Designing a minibinder against a YCII-related domain

A tryptophan on one of the target's helices is the most distinctive residue of this site, which also offers leucines, loop prolines and phenylalanines, and several charged side chains. The target is a YCII-related domain-containing protein from Rhodobacterales, and the binder is an 81-residue helical minibinder. All structures and outcomes here are computed predictions, not measurements.

Target sequence: MPVANVVMFEFETSADLENWAEWYKRDGPFPNNEISLFVKTGETSAFGIASYPTEEDRVSGGKLRDALVKGDVPFKIKEIIPFGGPVLVEFIDGVLFPKRVK

Starting binder: MTEEERRLLAQASSAFVRSLLRRAQAYDRVRKEAEAAGDDSPETRKDLEMRRGVARAFFKLLREDGELTEAQIAYLERVLG

Modelled complex:
């Protein structure tokens, strides 16, 4: 059963949000990530979902994200609120996504 | 990709270490290409700053976690500063 990080982002400016999105489009996703969404929910706010095959991968992905929050990067994040848990249901293009290989 | 880069990727203990190495290599390649072309545009400077900053943040994390070999650390220090 896959597991996910679910993250609410608040950026310092709208340009910071757009810079994150452009960077992630080019150089994402994080290692072993299976599904990733980055959804703009306001001018400076966004909601991210990143699924992984294992809890270890989910934890490691979270650490990489946290390193960026603290890093000297050209997308200043004001705040994040992260959650984690198992992915109970996945539909892709209206079809139930295949079972995870253990 | 150079012989050194290939060797360092082979030493990677995880997909996370491999990801960091590939990011550093991409930064190094893009920087050298920009220098060779004389490209000092604001767009290129922004791209390089972003690549370097992200890679340096990941480097700090993985080094602190003890996941990098001495050869990998030396390479990353040279490339990322």
């Amino acid at each position: 059963m896959p597991v996910a990080n679910v993250v609410m982002f608040e950026f310092e400016t709208s340009a910071d949000l757009e810079n994150w999105a452009e960077w992630y489009k080019r150089d994402g996703p994080f290692p072993n990530n299976e599904i990733s969404l980055f959804v703009k929910t306001g001018e400076t706010s966004a909601f991210g979902i990143a699924s992984y095959p294992t809890e270890e991968d989910r934890v490691s992905g979270g650490k990489l994200r946290d390193a960026l929050v603290k890093g000297d990067v050209p997308f200043k994040i004001k705040e994040i609120i992260p959650f984690g848990g198992p992915v109970l249901v996945e539909f892709i293009d209206g079809v139930l996504f295949p079972k995870r290989v253990k | 990709m150079t012989e050194e880069e290939r060797r360092l990727l082979a030493q990677a203990s995880s997909a996370f270490v491999r990801s960091l190495l590939r990011r550093a290599q991409a930064y190094d390649r893009v920087r050298k290409e920009a220098e060779a072309a004389g490209d000092d545009s604001p767009e290129t400077r922004k791209d390089l700053e972003m690549r370097r900053g992200v890679a340096r943040a990941f480097f700090k994390l993985l080094r602190e976690d003890g996941e990098l070999t001495e050869a990998q650390i030396a390479y990353l220090e040279r490339v990322l500063g």

Every replacement is in the binder, which meets the target through helices 2 and 3. Each design is made from and compared with the reference, meaning the best design so far, initially the starting binder.

The first design changes alanine 57 to tyrosine, on helix 3, where the alanine rests against the target's Ala67. It scores far below the reference. No reliable pose emerges, but a plausible reason is that the ring needs more room than this spot offers.

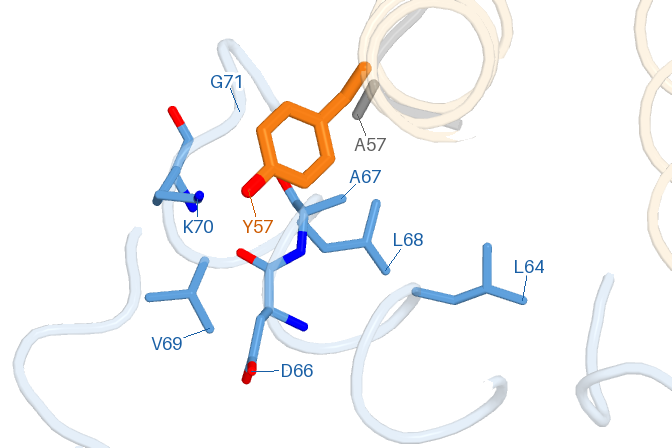
Alanine 57 to tyrosine, laid onto the reference pose near target Ala67 and Leu68, with the old side chain gray, the new one orange and target residues blue. In every panel, a dashed line is a polar contact in that particular model; the description keeps to bonds found in a majority of the models.

Next is valine 54 to leucine, a turn away, where the valine nestles among the target's Trp23, Leu68 and Phe75. Binding is predicted to be much worse, and the binder cannot be placed with confidence. Both residues are hydrophobic, so leucine's longer, differently branched shape is the likely problem.

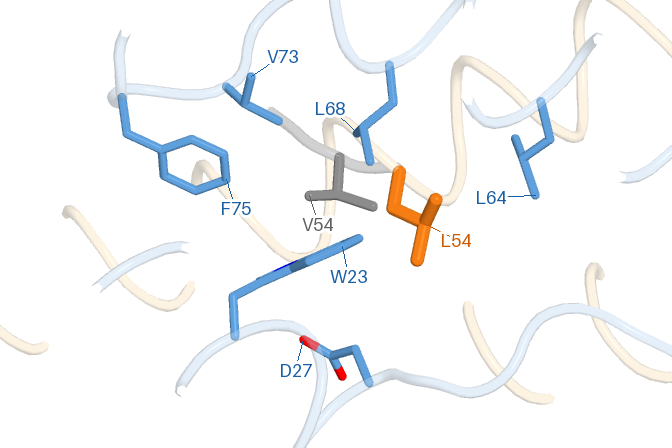
Valine 54 to leucine, with target Trp23, Leu68 and Phe75.

Arginine 23 to lysine comes paired with phenylalanine 58 to valine. The arginine, on helix 2, hydrogen-bonds to the backbone of target Asp27, while the phenylalanine, on helix 3, contacts target Phe30, Leu64 and Leu68. The pair comes out behind in the prediction, without a dependable pose. Lost hydrophobic bulk could explain it, though the two effects cannot be separated.

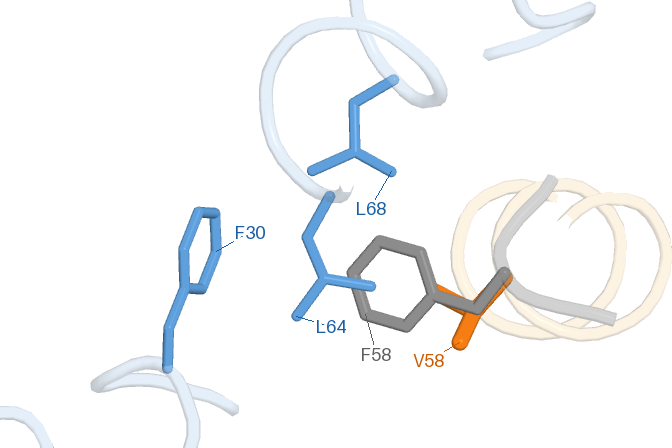
Phenylalanine 58 to valine, with target Phe30, Leu64 and Leu68.

Methionine 50 to phenylalanine alters a helix 3 residue lying against the target's Asn19, Trp23, Pro74 and Phe75. This is predicted to weaken binding greatly. The pose is uncertain, but a rigid ring may follow this surface less well than flexible methionine.

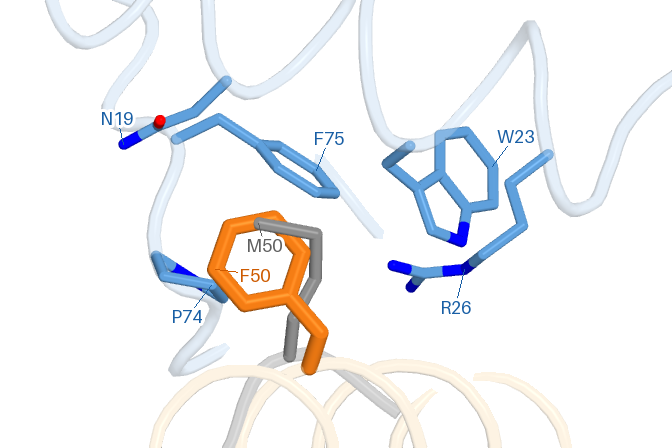
Methionine 50 to phenylalanine, with target Asn19, Trp23, Pro74 and Phe75.

Methionine 50 to tryptophan puts a larger ring among those same neighbours. It too scores far below the reference and yields no trustworthy pose, consistent with a preference for a slender chain beside the target's Trp23.

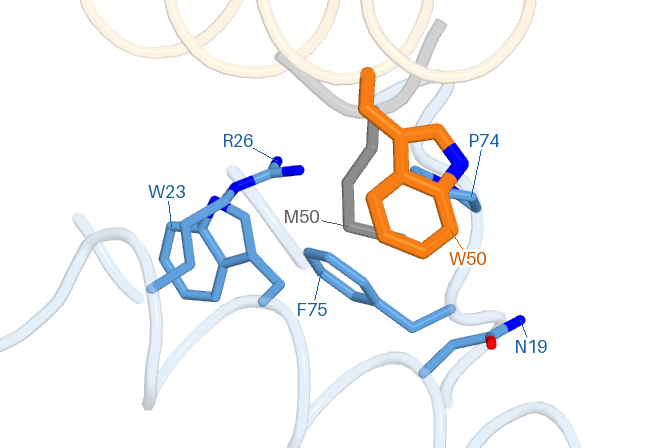
Methionine 50 to tryptophan, with target Trp23, Pro74 and Phe75.

Another design combines arginine 51 to glutamate with phenylalanine 58 to valine. This helix 3 arginine sits near the target's similarly charged Arg26, and the phenylalanine covers target Phe30, Leu64 and Leu68. The prediction puts the design far behind. With no settled pose, contacts cannot show which replacement is responsible.

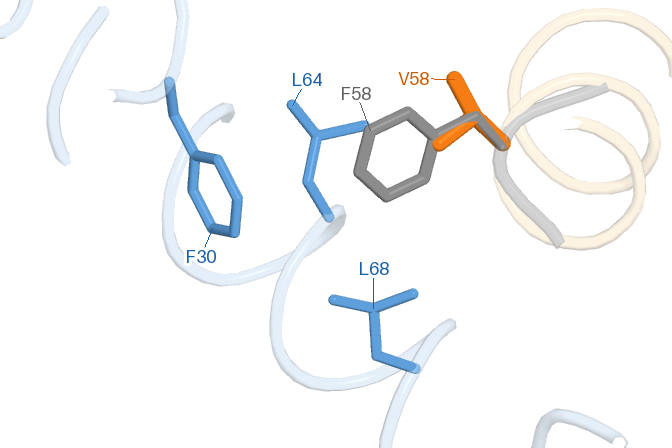
Phenylalanine 58 to valine, laid onto the reference pose beside target Phe30, Leu64 and Leu68.

Leucine 61 to valine shortens a helix 3 side chain touching the target's Lys63, Leu64 and Ala67. It scores about level with the reference and is not kept. Valine retains only the Ala67 contact, while the binder's Asp65 gains a salt bridge to target Lys63, which may offset the lost packing.

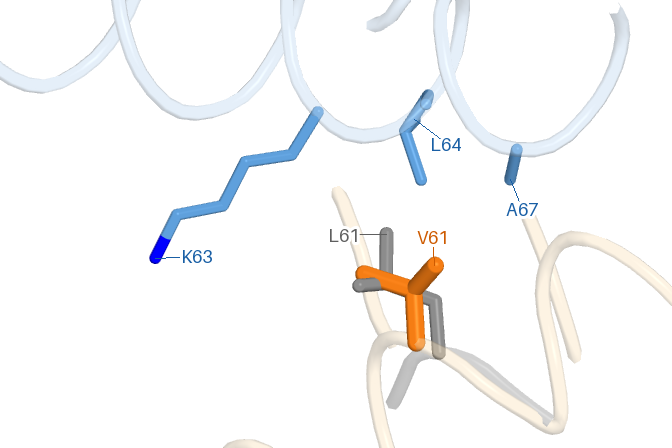
Leucine 61 to valine, with target Lys63, Leu64 and Ala67.

Alanine 57 to methionine returns to the position facing the target's Ala67. Predicted binding is far worse, and the pose is unresolved. Since a flexible chain fares badly just as tyrosine does, size is probably the limit here.

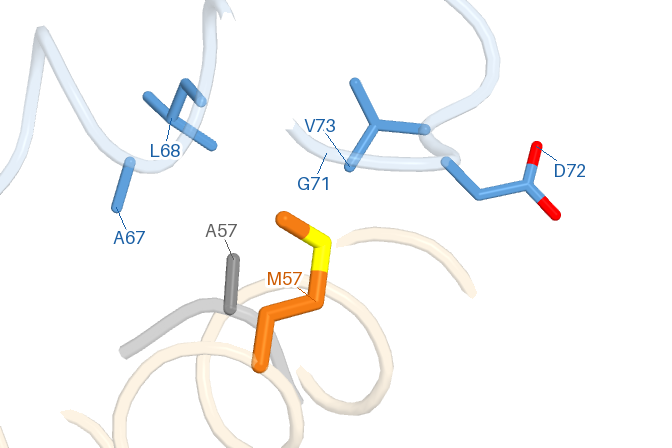
Alanine 57 to methionine, with target Ala67, Leu68 and Gly71.

Arginine 51 to glutamate now appears alone, reversing the charge next to the target's Arg26. The design scores far below the reference, attractive as the reversal looks on paper. There is no reliable pose to inspect, but the target's Asp27 is also nearby and might repel a glutamate.

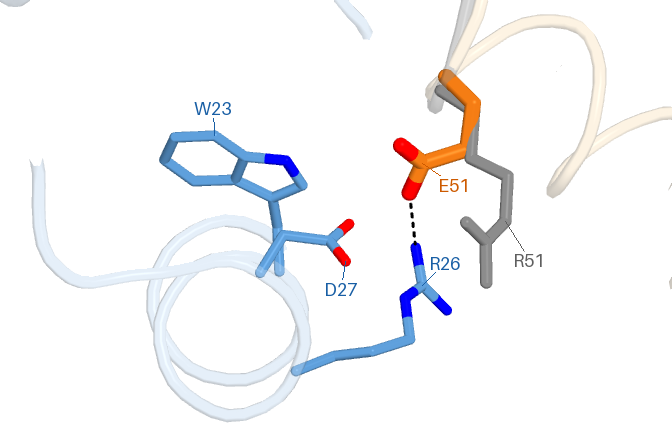
Arginine 51 to glutamate, with target Trp23, Arg26 and Asp27.

Serine 19 to methionine comes with leucine 61 to tryptophan. The serine, on helix 2, touches the target's Pro31, and the leucine meets target Lys63, Leu64 and Ala67. This design scores below the reference and has no dependable pose. Either larger side chain could crowd the interface.

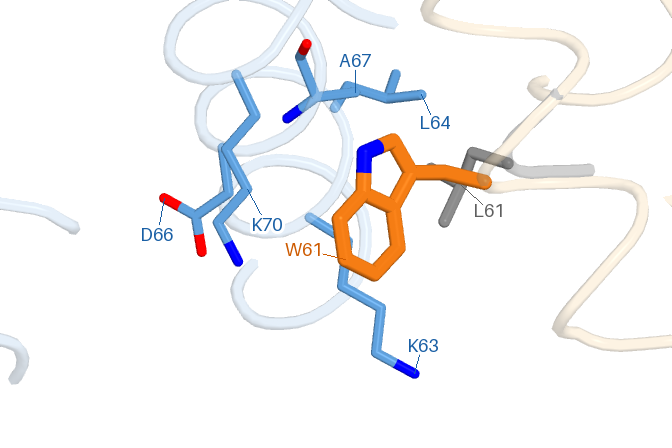
Leucine 61 to tryptophan, with target Lys63, Leu64 and Ala67.

Arginine 23 to valine and alanine 57 to methionine change the residues meeting the target's Asp27 and Ala67, respectively. The design falls far behind in the prediction, its pose uncertain. The methionine does similar harm alone, so little can be concluded about the valine.

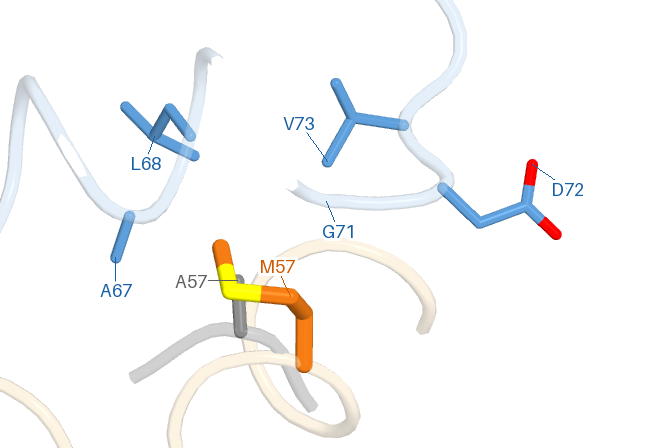
Alanine 57 to methionine, with target Ala67, Leu68 and Val73.

Serine 19 to proline, against the target's Pro31, is combined with arginine 51 to methionine, near target Arg26. Together they are predicted to weaken binding, so the starting binder remains the reference. How this design sits on the target is unclear. Proline may disturb helix 2, the arginine may be missed, or both.

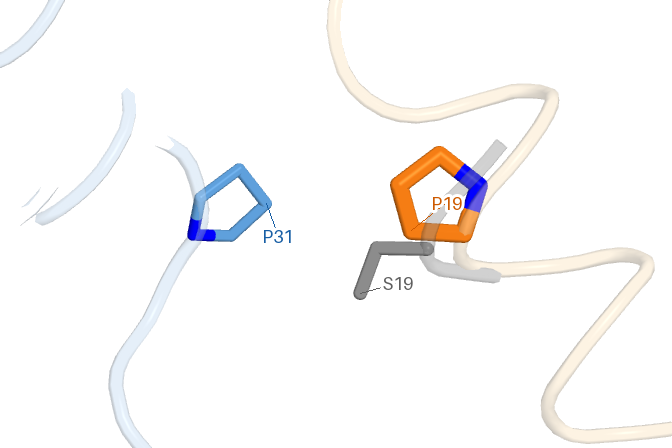
Serine 19 to proline, with target Pro31.

Phenylalanine 16 to glutamate replaces a helix 2 ring that lies against the target's Pro31, Ser60 and Leu64. The design is predicted to bind far better and becomes the reference. The binder's Glu16 touches target Ser60 and hydrogen-bonds to it, suggesting that this part of the site suits a polar partner better than an aromatic one.

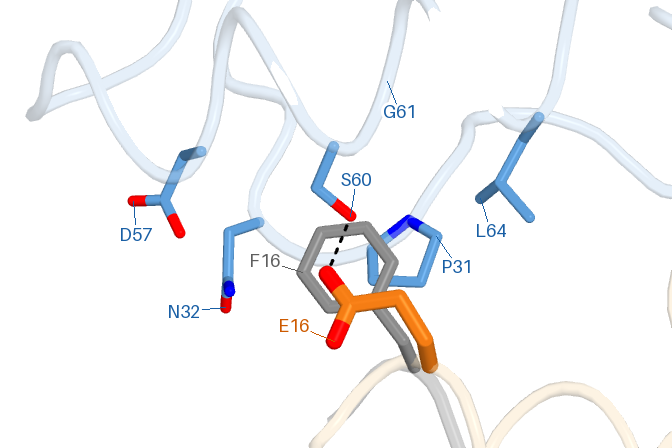
Phenylalanine 16 to glutamate, with target Pro31, Asn32, Ser60 and Leu64.

With Glu16 carried forward in the binder, lysine 46 to tyrosine changes a helix 3 residue that hydrogen-bonds to target Asn19 and forms a salt bridge with target Glu22. Predicted binding is essentially unchanged, so lysine stays. Tyrosine keeps the hydrogen bond and trades the salt bridge for packing against target Asn19 and Pro74. Contacts also shift around the binder's Glu16, Met50 and Val54, and the gains and losses seem to cancel.

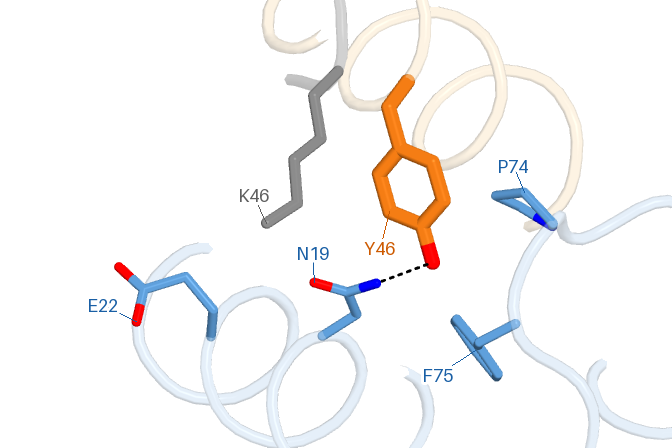
Lysine 46 to tyrosine, with target Asn19, Glu22 and Pro74.

Serine 19 to aspartate is paired with arginine 23 to lysine. In the reference, the serine only grazes target Pro31, and the arginine hydrogen-bonds to the backbone of target Asp27. The pair comes out ahead in the prediction, and both replacements enter the reference. Aspartate sits more fully against Pro31, while lysine preserves the backbone bond. Closer packing may help, but neither replacement can be credited alone.

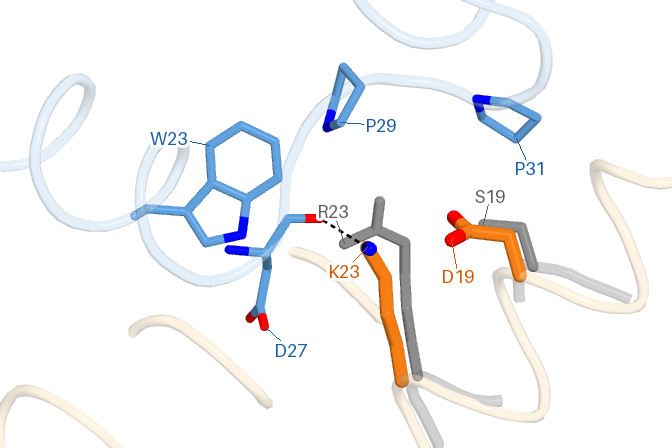
Serine 19 to aspartate and arginine 23 to lysine, with target Asp27 and Pro31.

Methionine 50 to phenylalanine is tried on this reference, where methionine touches the target's Asn19, Trp23 and Pro74. It scores below the reference. The ring reaches the same residues, so the contacts do not explain the drop, though a poorer fit in shape is plausible.

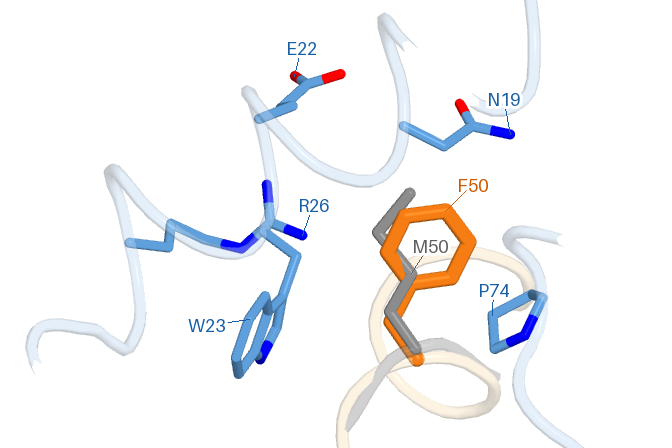
Methionine 50 to phenylalanine, with target Asn19, Trp23 and Pro74.

Leucine 61 to lysine puts a charge where leucine meets the target's Lys63, Leu64 and Ala67. It is predicted to weaken binding sharply. Lysine keeps Lys63 and Ala67 as neighbours but loses Leu64, while the binder's Glu16 and Lys23 gain some packing. Valine also loses Leu64 without a penalty, so the likelier cause is a positive charge beside the target's Lys63.

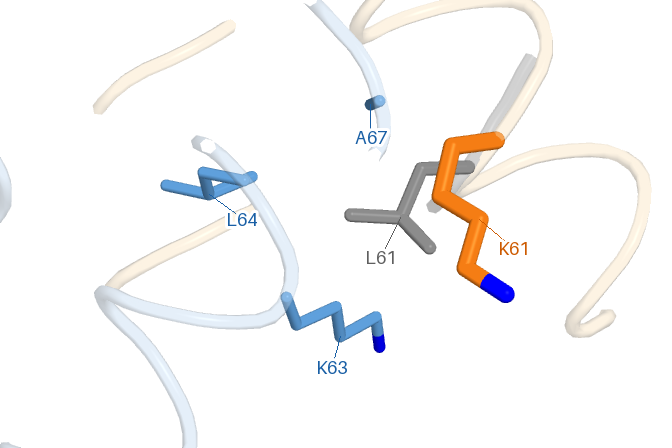
Leucine 61 to lysine, with target Lys63, Leu64 and Ala67.

The best design overall carries phenylalanine 16 to glutamate, serine 19 to aspartate and arginine 23 to lysine. It is predicted to bind far better than the start, with a confidently modelled interface.

Final binder: MTEEERRLLAQASSAEVRDLLRKAQAYDRVRKEAEAAGDDSPETRKDLEMRRGVARAFFKLLREDGELTEAQIAYLERVLG

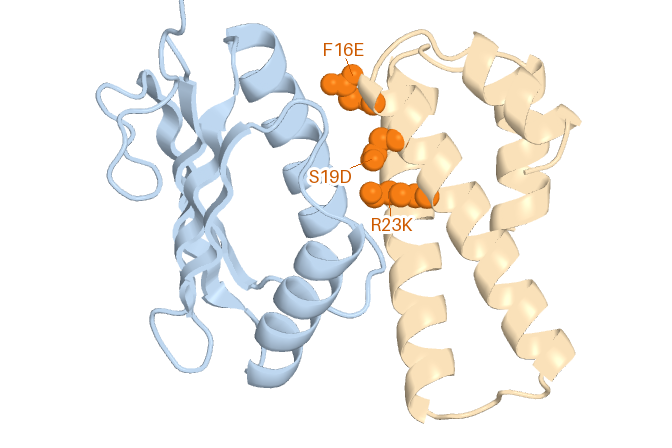
The final complex, with the target pale blue, the binder pale orange and side chains that differ from the start as orange spheres.

The predictions favor a closely fitted hydrophobic face on binder helix 3: flexible Met50 and compact Val54 against target Trp23, small Ala57 against target Ala67, and Phe58 over target Phe30, Leu64 and Leu68, with leucine or valine at position 61. Around it, the binder's Lys46, Asp47 and Arg51 form salt bridges with the target's Glu22, Arg26 and Asp27, respectively, although tyrosine serves about as well at 46. On helix 2, the predictions favor Glu16 hydrogen-bonding to target Ser60, and Asp19 together with Lys23 meeting target Pro31 and the Asp27 backbone. They argue against rings at binder position 50, glutamate at 51, leucine at 54, bulk at 57 and lysine at 61.